# Single changes to a nanobody directed at an ArsR-type protein

The target is a helix-turn-helix, ArsR-type domain-containing protein from Candidatus Spechtbacteria; the sequence used may represent one domain of it.

Target sequence: MGMSQQILEKLFDSPTKLRLLKLFLRNPGKKFSLKDIREKTLLKTAQINKELKKLEDIKIIQIRKQRGKRDKLFQLNMGFIFIKELQNLILKSSPTDQDKMTQKLRGLGGIKLAVLSGVFIRHDNEDVRADLLLVGDRVNDKRLAGFMKNLEAEAGTEIDYAVFDNEEFQYRQKMFDRFLRDILEKPHKKLINKIIK

The site spans helices, strands and loops, and mixes many acidic side chains with aromatic and basic ones. The binder is a nanobody (VHH) of 118 residues.

Starting sequence: QVQLVESGGGLVQPGGSLRLSCVASGFTDSGLRANWFRQAPGKEREFVAGVNGPRGFTYYADSVKGRFTVSRDDAKNTVYLQMNSLKPEDTGVYYCKRYINELGRSLWGQGTQVTVSS

Here is the predicted structure of the unmutated complex.
Amino acid sequence: MGMSQQILEKLFDSPTKLRLLKLFLRNPGKKFSLKDIREKTLLKTAQINKELKKLEDIKIIQIRKQRGKRDKLFQLNMGFIFIKELQNLILKSSPTDQDKMTQKLRGLGGIKLAVLSGVFIRHDNEDVRADLLLVGDRVNDKRLAGFMKNLEAEAGTEIDYAVFDNEEFQYRQKMFDRFLRDILEKPHKKLINKIIK
Amino acid sequence: QVQLVESGGGLVQPGGSLRLSCVASGFTDSGLRANWFRQAPGKEREFVAGVNGPRGFTYYADSVKGRFTVSRDDAKNTVYLQMNSLKPEDTGVYYCKRYINELGRSLWGQGTQVTVSS
């Protein structure tokens, strides 16, 4: 069982700070402009500036300049004294609030199975085929994409997902499809299960 | 009228290549899910390749992995199947199955024949 995101939110006492930490810790080596951070975290500029300053002050984040540009780039400082411990803490915890995730998935309508794998299961488990497997009929892809954008912002990383209708799922199970087997026979968690006994 | 039309099939020698297309028409919101299936005479229809989600996550049957590539062009409302290193075992009618958001369900195309022979 991984750590609850709720524990980390209370420990850091700033949901904004936690989102920023996740973004940088899950993307070591990447450089982000302020615009990139806004788009990936869905946070307001004022919130970002306030918390980035705090993270810069303790040297978890560092500023990188591009030649000829005024825009700052921000990057995780891999030399931070507790970098490995902080990375392990974030990677051991769930990237999102799974109870809220389940509630929102049910609100989309039509979902009969929702399975977490990949990024939602501890890093050490992983050659993953997808992070999220969904099975359902009449699931609107545009609404689902909107849900996924918010989920990725909370998680600090892209989330690969696949959606099958019930007919396709039953067919693939009958045929022992390798994609499904690699998800369902390796460590995973079912958030919604109305179709597997 | 809503329809899916496959094209690009034909006769090809072993080791050759073909590119199949699946064009959706008669609606504006075809969704983000598409699959290719195939059926040889006397056999059950089998999954070949699929694409899902806004970033186009792809997945393949073991028998075609590394040889076939599925892709999606959202601007043209078209899904492609690039088939390389074709084998006689790839012979069959190839069907496109696409989820149509407007309808809330998937539709099948009419199929396009692929024949791989010496």
């Amino acid at each position: 069982m991984g750590m609850s995101q709720q524990i980390l939110e209370k420990l850091f006492d700033s949901p904004t700070k936690l989102r920023l930490l996740k973004l940088f810790l899950r993307n070591p080596g990447k450089k982000f402009s302020l615009k990139d951070i806004r788009e990936k975290t869905l946070l307001k500029t004022a919130q970002i500036n306030k918390e980035l300053k705090k993270l810069e002050d303790i040297k978890i984040i560092q500023i990188r300049k591009q030649r000829g540009k005024r825009d700052k780039l921000f990057q995780l400082n891999m030399g931070f004294i507790f970098i490995k411990e902080l990375q392990n803490l974030i990677l051991k915890s769930s990237p999102t609030d799974q109870d809220k995730m389940t509630q929102k998935l049910r609100g989309l309508g039509g979902i009969k199975l929702a399975v977490l794998s990949g990024v939602f299961i501890r890093h050490d488990n992983e050659d993953v085929r997808a992070d999220l497997l969904l099975v359902g009929d009449r699931v609107n892809d545009k609404r689902l994409a909107g849900f996924m954008k918010n989920l990725e912002a909370e998680a600090g990383t892209e989330i690969d997902y696949a959606v099958f209708d019930n007919e396709e799922f039953q067919y693939r199970q009958k045929m022992f499809d390798r994609f499904l087997r690699d998800i369902l026979e390796k460590p995973h968690k079912k958030l919604i299960n109305k179709i597997i006994k | 009228q809503v329809q899916l039309v496959e094209s690009g099939g034909g006769l090809v020698q072993p080791g050759g290549s073909l590119r199949l297309s699946c064009v959706a028409s008669g609606f504006t919101d075809s969704g983000l899910r598409a699959n290719w299936f195939r059926q040889a005479p006397g056999k059950e229809r089998e999954f070949v390749a699929g694409v899902n989600g806004p970033r186009g996550f792809t997945y393949y049957a073991d028998s075609v992995k590394g040889r076939f590539t599925v892709s999606r062009d959202d601007a043209k409302n078209t899904v492609y199947l690039q088939m390389n290193s074709l084998k006689p075992e790839d012979t069959g009618v190839y069907y496109c199955k696409r989820y149509i958001n407007e309808l809330g369900r998937s539709l099948w195309g009419q199929g396009t024949q692929v024949t791989v022979s010496s």

Both chains are numbered sequentially, without an antibody numbering scheme. All structures and binding changes are computational predictions, not observations. Each step makes one change to the binder and compares it with the parent, the best design so far.

## 1. Arg55Leu

Arg55Leu is predicted to underperform the parent by a wide margin. In CDR2, Arg55 forms salt bridges with target Glu152, Glu158 and Asp160 and a hydrogen bond to the Ile159 backbone. Leucine can supply neither kind of bond, and no reliable binding mode is found. Arg55 stays.

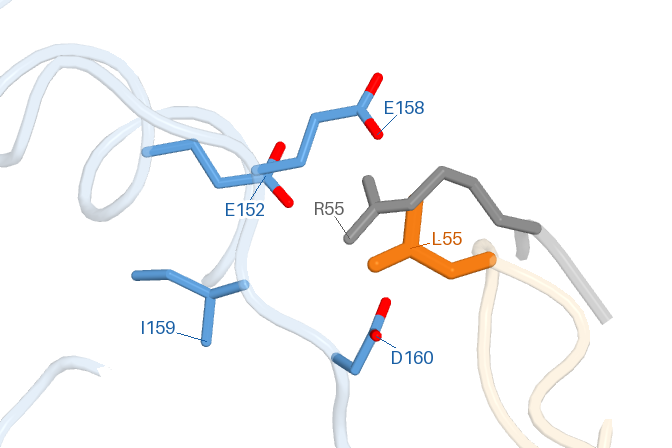
Arg55Leu laid onto the parent's pose, with the old side chain gray, the new one orange and target Glu152, Glu158, Ile159 and Asp160 blue. Each close-up shows one of several predicted models, with close polar atoms joined by dashes; the text goes by what most predictions agree on, which may be fewer bonds.

## 2. Leu32Phe

With Leu32Phe, binding is expected to increase. Leu32, in CDR1, rests against target Asp141 and hydrogen-bonds to it through its backbone. Phenylalanine keeps both contacts and also reaches target Ala145, so the larger ring probably covers more of this helix. The variant becomes the parent.

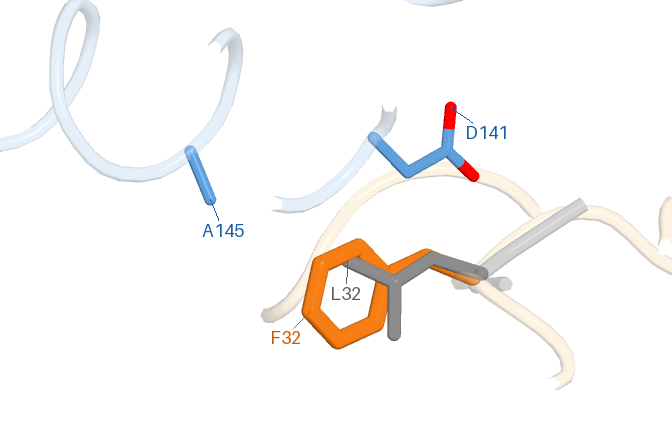
Leu32Phe with target Asp141 and Ala145.

## 3. Tyr99Glu

Tyr99Glu sharply lowers predicted affinity. Tyr99, in CDR3, hydrogen-bonds to the target Val139 backbone and lies against Asp141. Glutamate loses both contacts and places a negative charge near target Asp165, where repulsion may add to the cost. The change is discarded.

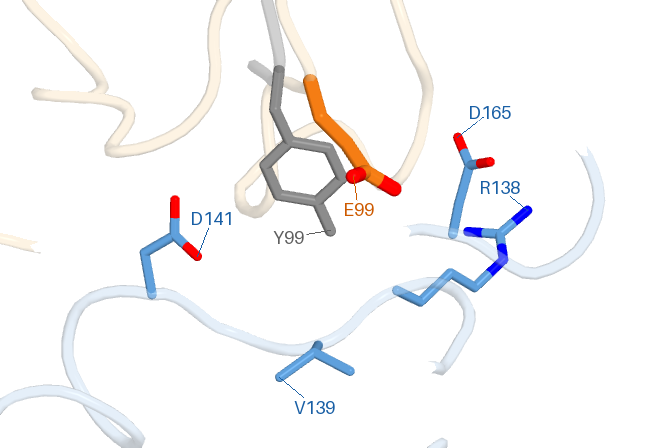
Tyr99Glu with target Arg138, Val139, Asp141 and Asp165.

## 4. Pro54Asp

Pro54Asp outperforms the parent in the prediction. Pro54, in CDR2, only packs against target Tyr161. Aspartate hydrogen-bonds to Tyr161 through both its backbone and its side chain, and touches target Ala145. Replacing proline frees a backbone NH and adds a polar group, either of which may contribute. Asp54 is carried forward alongside Phe32.

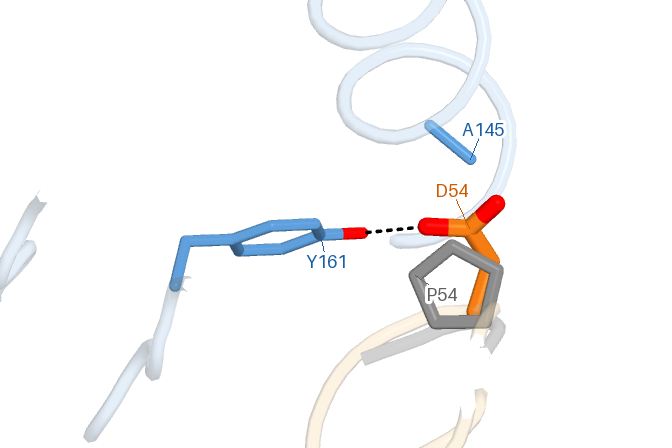
Pro54Asp with target Ala145 and Tyr161.

## 5. Tyr59His

With Tyr59His, binding is expected to stay level. Tyr59, in CDR2, lies against target Phe164 and Arg172. Histidine exchanges the Phe164 contact for one with Phe179 and adds a hydrogen bond to Arg172, apparently an even trade. The parent is retained.

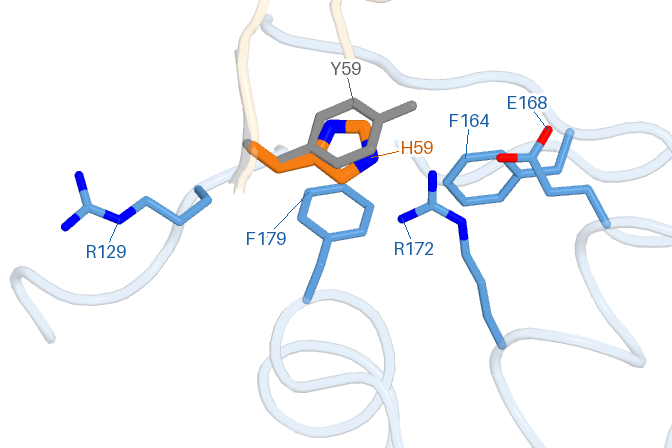
Tyr59His with target Phe164, Arg172 and Phe179.

## 6. Tyr99Arg

Tyr99Arg greatly reduces modelled affinity. Tyrosine fits against target Val139 and Asp141, whereas the arginine variant cannot be placed with confidence. A positive charge might seem suited to these acidic surroundings, but both charges have now fared poorly, suggesting that the ring's shape matters more. Tyr99 stays.

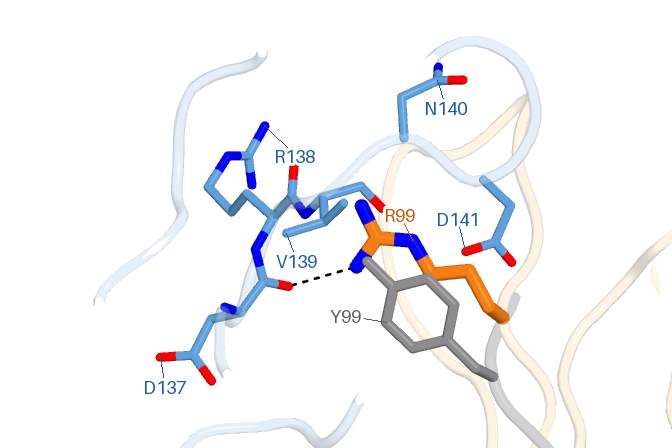
Tyr99Arg with target Arg138, Val139, Asn140 and Asp141.

## 7. Phe32Thr

Phe32Thr is predicted to underperform the parent. In this parent, the CDR1 ring covers target Asp141 and Lys142. Threonine keeps the backbone hydrogen bond to Asp141 and adds one from its side chain, but loses the packing; binder Asp54 also loses its contact with target Ala145. Bulk appears more useful here than an extra hydrogen bond, and Phe32 is kept.

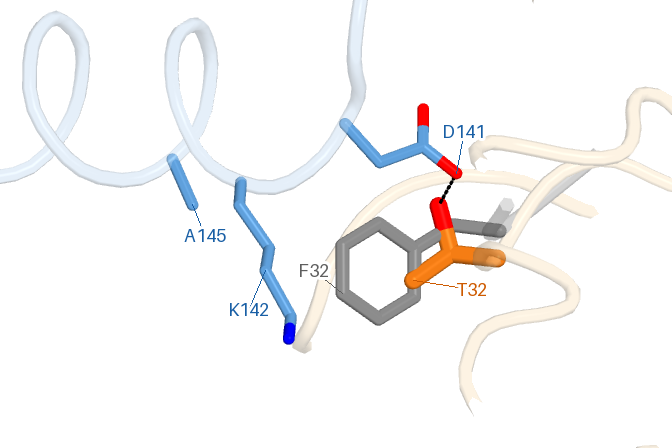
Phe32Thr with target Asp141, Lys142 and Ala145.

## 8. Tyr59Gln

With Tyr59Gln, no appreciable shift in binding is expected. Where tyrosine packs against target Phe164 and Arg172, glutamine touches Phe164 and Phe179 and hydrogen-bonds to Arg172. A ring thus seems dispensable when a polar side chain reaches the same surface. The parent is unchanged.

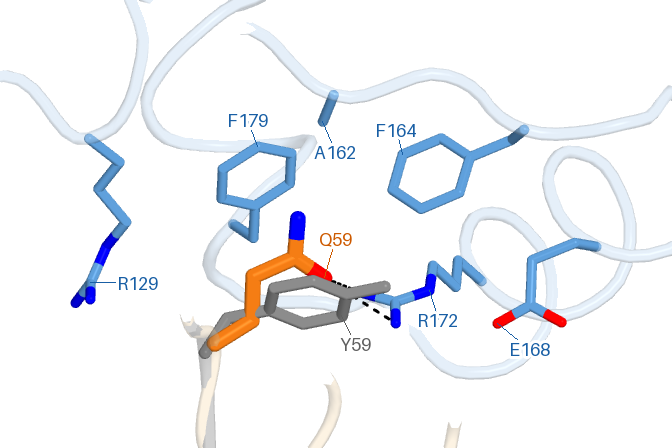
Tyr59Gln with target Phe164, Arg172 and Phe179.

## 9. Tyr99Asn

Tyr99Asn causes a large fall in predicted affinity. Asparagine preserves the hydrogen bond to the target Val139 backbone and adds one to Asp141, but no longer packs against Val139. Binder Phe32 also loses its hold on target Asp141 and Lys142. Hydrogen bonding alone seems unable to replace the tyrosine ring, which may help seat CDR1. The change is dropped.

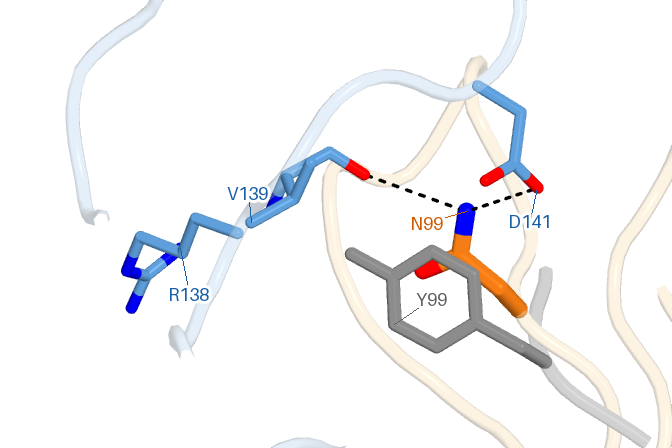
Tyr99Asn with target Arg138, Val139 and Asp141.

## 10. Phe57Asn

Phe57Asn is computed to perform far below the parent. Phe57, in CDR2, lies against target Arg129, Ala130, Asp160 and Phe179, whereas asparagine only grazes Asp160. Binder Phe32 again loses its contacts with target Asp141 and Lys142. A small polar side chain probably leaves this patch poorly filled, and the parent stands.

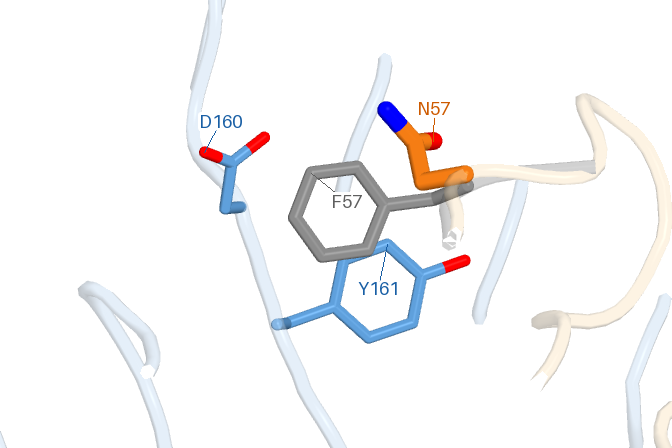
Phe57Asn, with the old binder laid onto the new pose, beside target Asp160 and Tyr161.

## 11. Arg55Met

With Arg55Met, binding is expected to decrease steeply. Methionine is long and flexible like arginine, but cannot form its salt bridges with target Glu152, Glu158 and Asp160, and the complex has no dependable geometry. Length without charge appears insufficient, so Arg55 is retained.

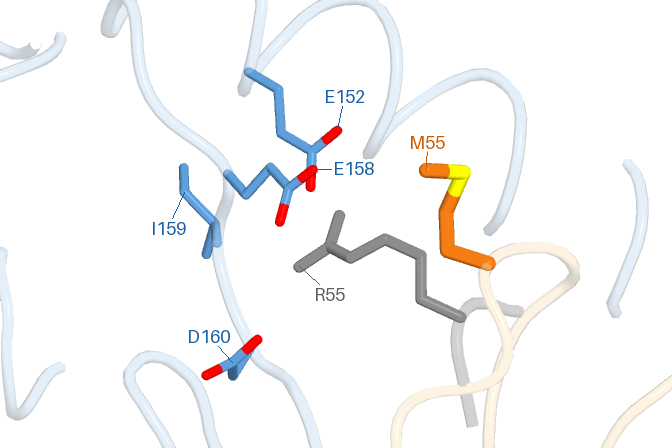
Arg55Met with target Glu152, Glu158, Ile159 and Asp160.

## 12. Phe57Leu

Phe57Leu raises predicted affinity. Leucine keeps the packing against target Asp160 and Phe179 while giving up Arg129 and Ala130. The contacts alone do not explain the gain. Taken with the asparagine result, it suggests that a hydrophobic side chain is needed and that a compact one fits more easily. Leu57 joins Phe32 and Asp54 in the parent.

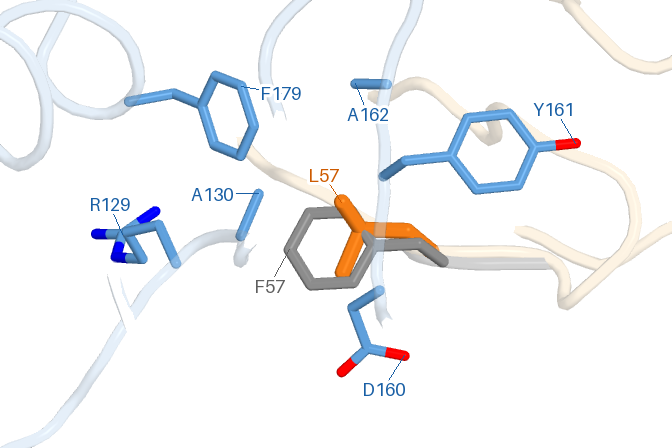
Phe57Leu with target Arg129, Ala130, Asp160 and Phe179.

## 13. Asn52Ile

Asn52Ile is predicted to fall well short of the parent. Asn52, in CDR2, touches target Ala162 and hydrogen-bonds to the Val163 backbone. Isoleucine keeps only the Ala162 contact. Binder Asp54 also loses its backbone bond to target Tyr161, and binder Leu57 leaves target Phe179, suggesting that the asparagine anchors the loop along this strand. Asn52 stays.

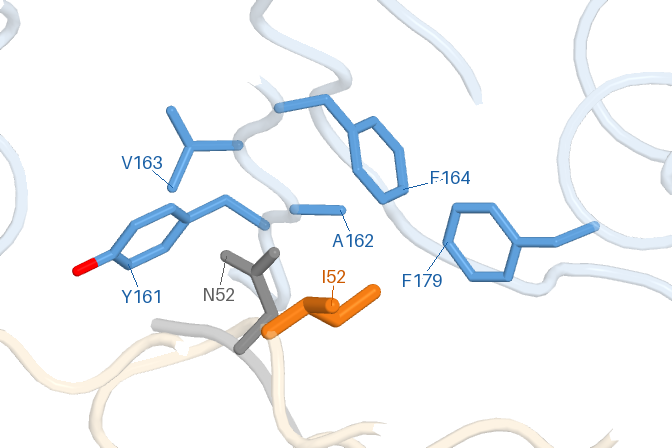
Asn52Ile with target Tyr161, Ala162, Val163 and Phe179.

## 14. Arg55Glu

With Arg55Glu, much weaker binding is expected. In this parent, Arg55 pairs with target Glu152 and Glu158. Glutamate would set a like charge against them, and no credible arrangement of the complex emerges. As with leucine and methionine, loss of the positive charge is the likely cause. The change is rejected.

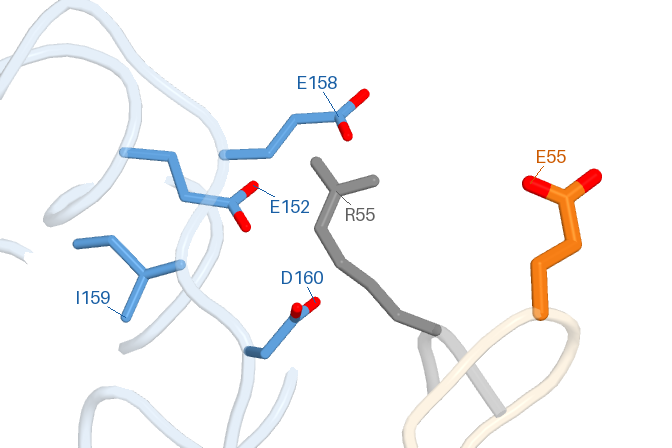
Arg55Glu laid onto the parent's pose, with target Glu152, Glu158, Ile159 and Asp160.

## 15. Ser30Glu

Ser30Glu leaves predicted affinity essentially unchanged. Ser30, in CDR1, only brushes target Lys142, and glutamate does the same without forming a salt bridge. An opposite charge seems to offer little at the rim of the interface unless it engages its partner. The parent is kept.

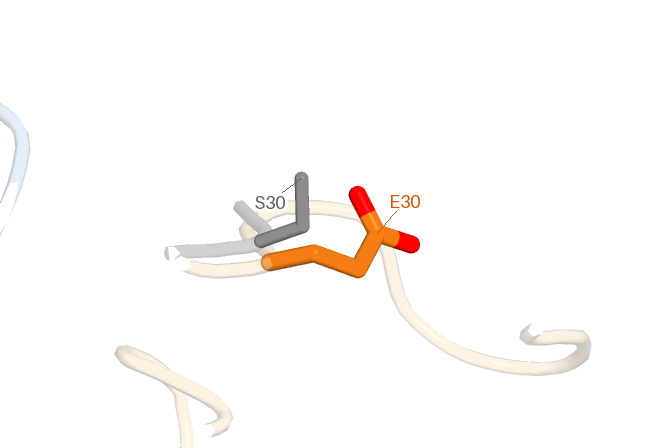
Ser30Glu, with no target residue close enough to be drawn.

## 16. Gly53Ala

Gly53Ala performs far worse than the parent in the model. Gly53, in CDR2, makes only glancing contact with target Tyr161. Alanine instead meets target Asp141, while binder Phe32 loses target Lys142 and binder Asn52 loses target Ala162. Even a methyl group may crowd the interface or disfavor the loop's conformation. Gly53 stays.

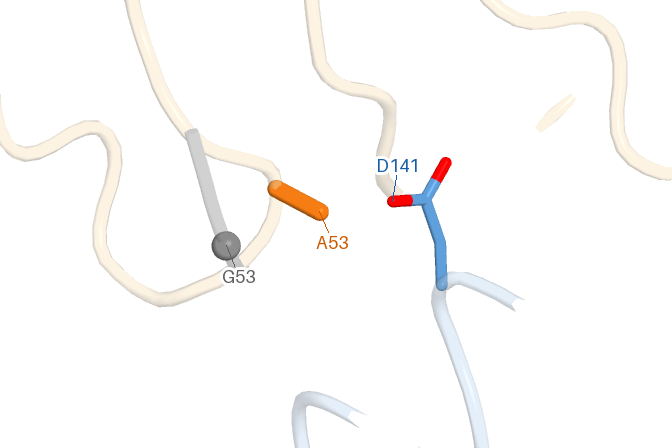
Gly53Ala, with the old binder laid onto the new pose, beside target Asp141.

## 17. Ser30Thr

With Ser30Thr, binding is expected to match the parent's. Serine's faint contact with target Lys142 gives way to no persistent contact at all, consistent with a CDR1 position that contributes little. The change is not adopted.

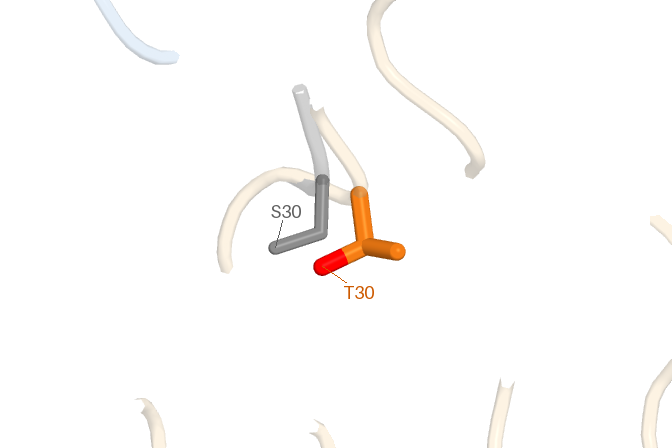
Ser30Thr, with no target residue near enough to be shown.

## 18. Asn35Asp

Asn35Asp has little effect on computed affinity. Asn35, in CDR1, hydrogen-bonds to target Glu168. Aspartate gains a salt bridge with target Arg172 but brings its charge close to Glu168, and the attraction and repulsion plausibly cancel. The parent is retained.

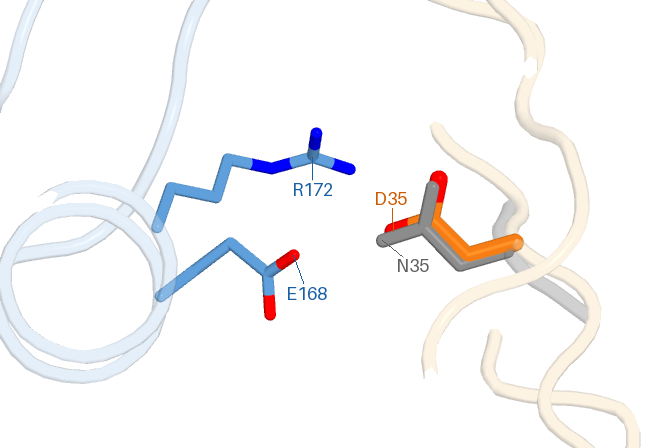
Asn35Asp with target Glu168 and Arg172.

## The resulting design

The best design is Leu32Phe+Pro54Asp+Phe57Leu. It is predicted to bind far better than the starting nanobody, and its interface is modelled with confidence.

Final sequence: QVQLVESGGGLVQPGGSLRLSCVASGFTDSGFRANWFRQAPGKEREFVAGVNGDRGLTYYADSVKGRFTVSRDDAKNTVYLQMNSLKPEDTGVYYCKRYINELGRSLWGQGTQVTVSS

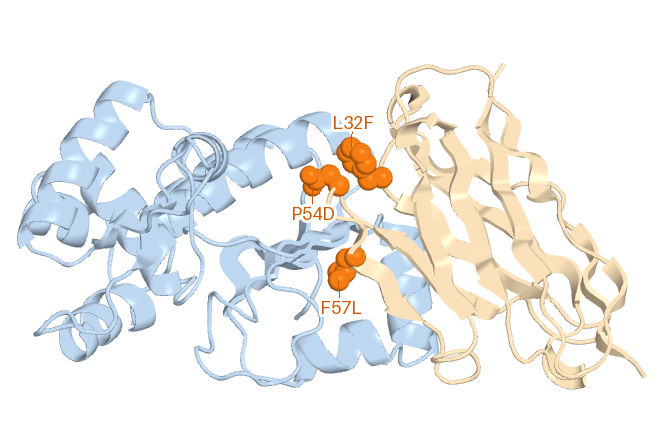
The final complex, with the target pale blue, the binder pale orange and the side chains that differ from the start as orange spheres.

## What the predictions favor

The predictions favor a CDR2 closely matched to the target surface around Asp160 to Val163. Binder Arg55 supplies positive charge to target Glu152 and Glu158, Asn52 bonds to the target Val163 backbone, and Gly53 leaves room. Aspartate at binder position 54 hydrogen-bonds to target Tyr161, and a compact hydrophobic leucine at 57 suits target Asp160 and Phe179.

Around target Val139 to Lys142, aromatic side chains are preferred, namely binder Phe32 and Tyr99. Binder Arg33 and Asn101 also engage this patch, and framework Phe37 and Phe47 meet target Tyr171, although none of these is varied. Binder positions 30, 35 and 59 accept the substitutions tried without predicted gain.

The changes to avoid are neutral or acidic replacements of Arg55, a hydrophobic residue at 52, a side chain at 53, charged residues at 99, and small polar residues at 32, 57 or 99, even where they add a hydrogen bond.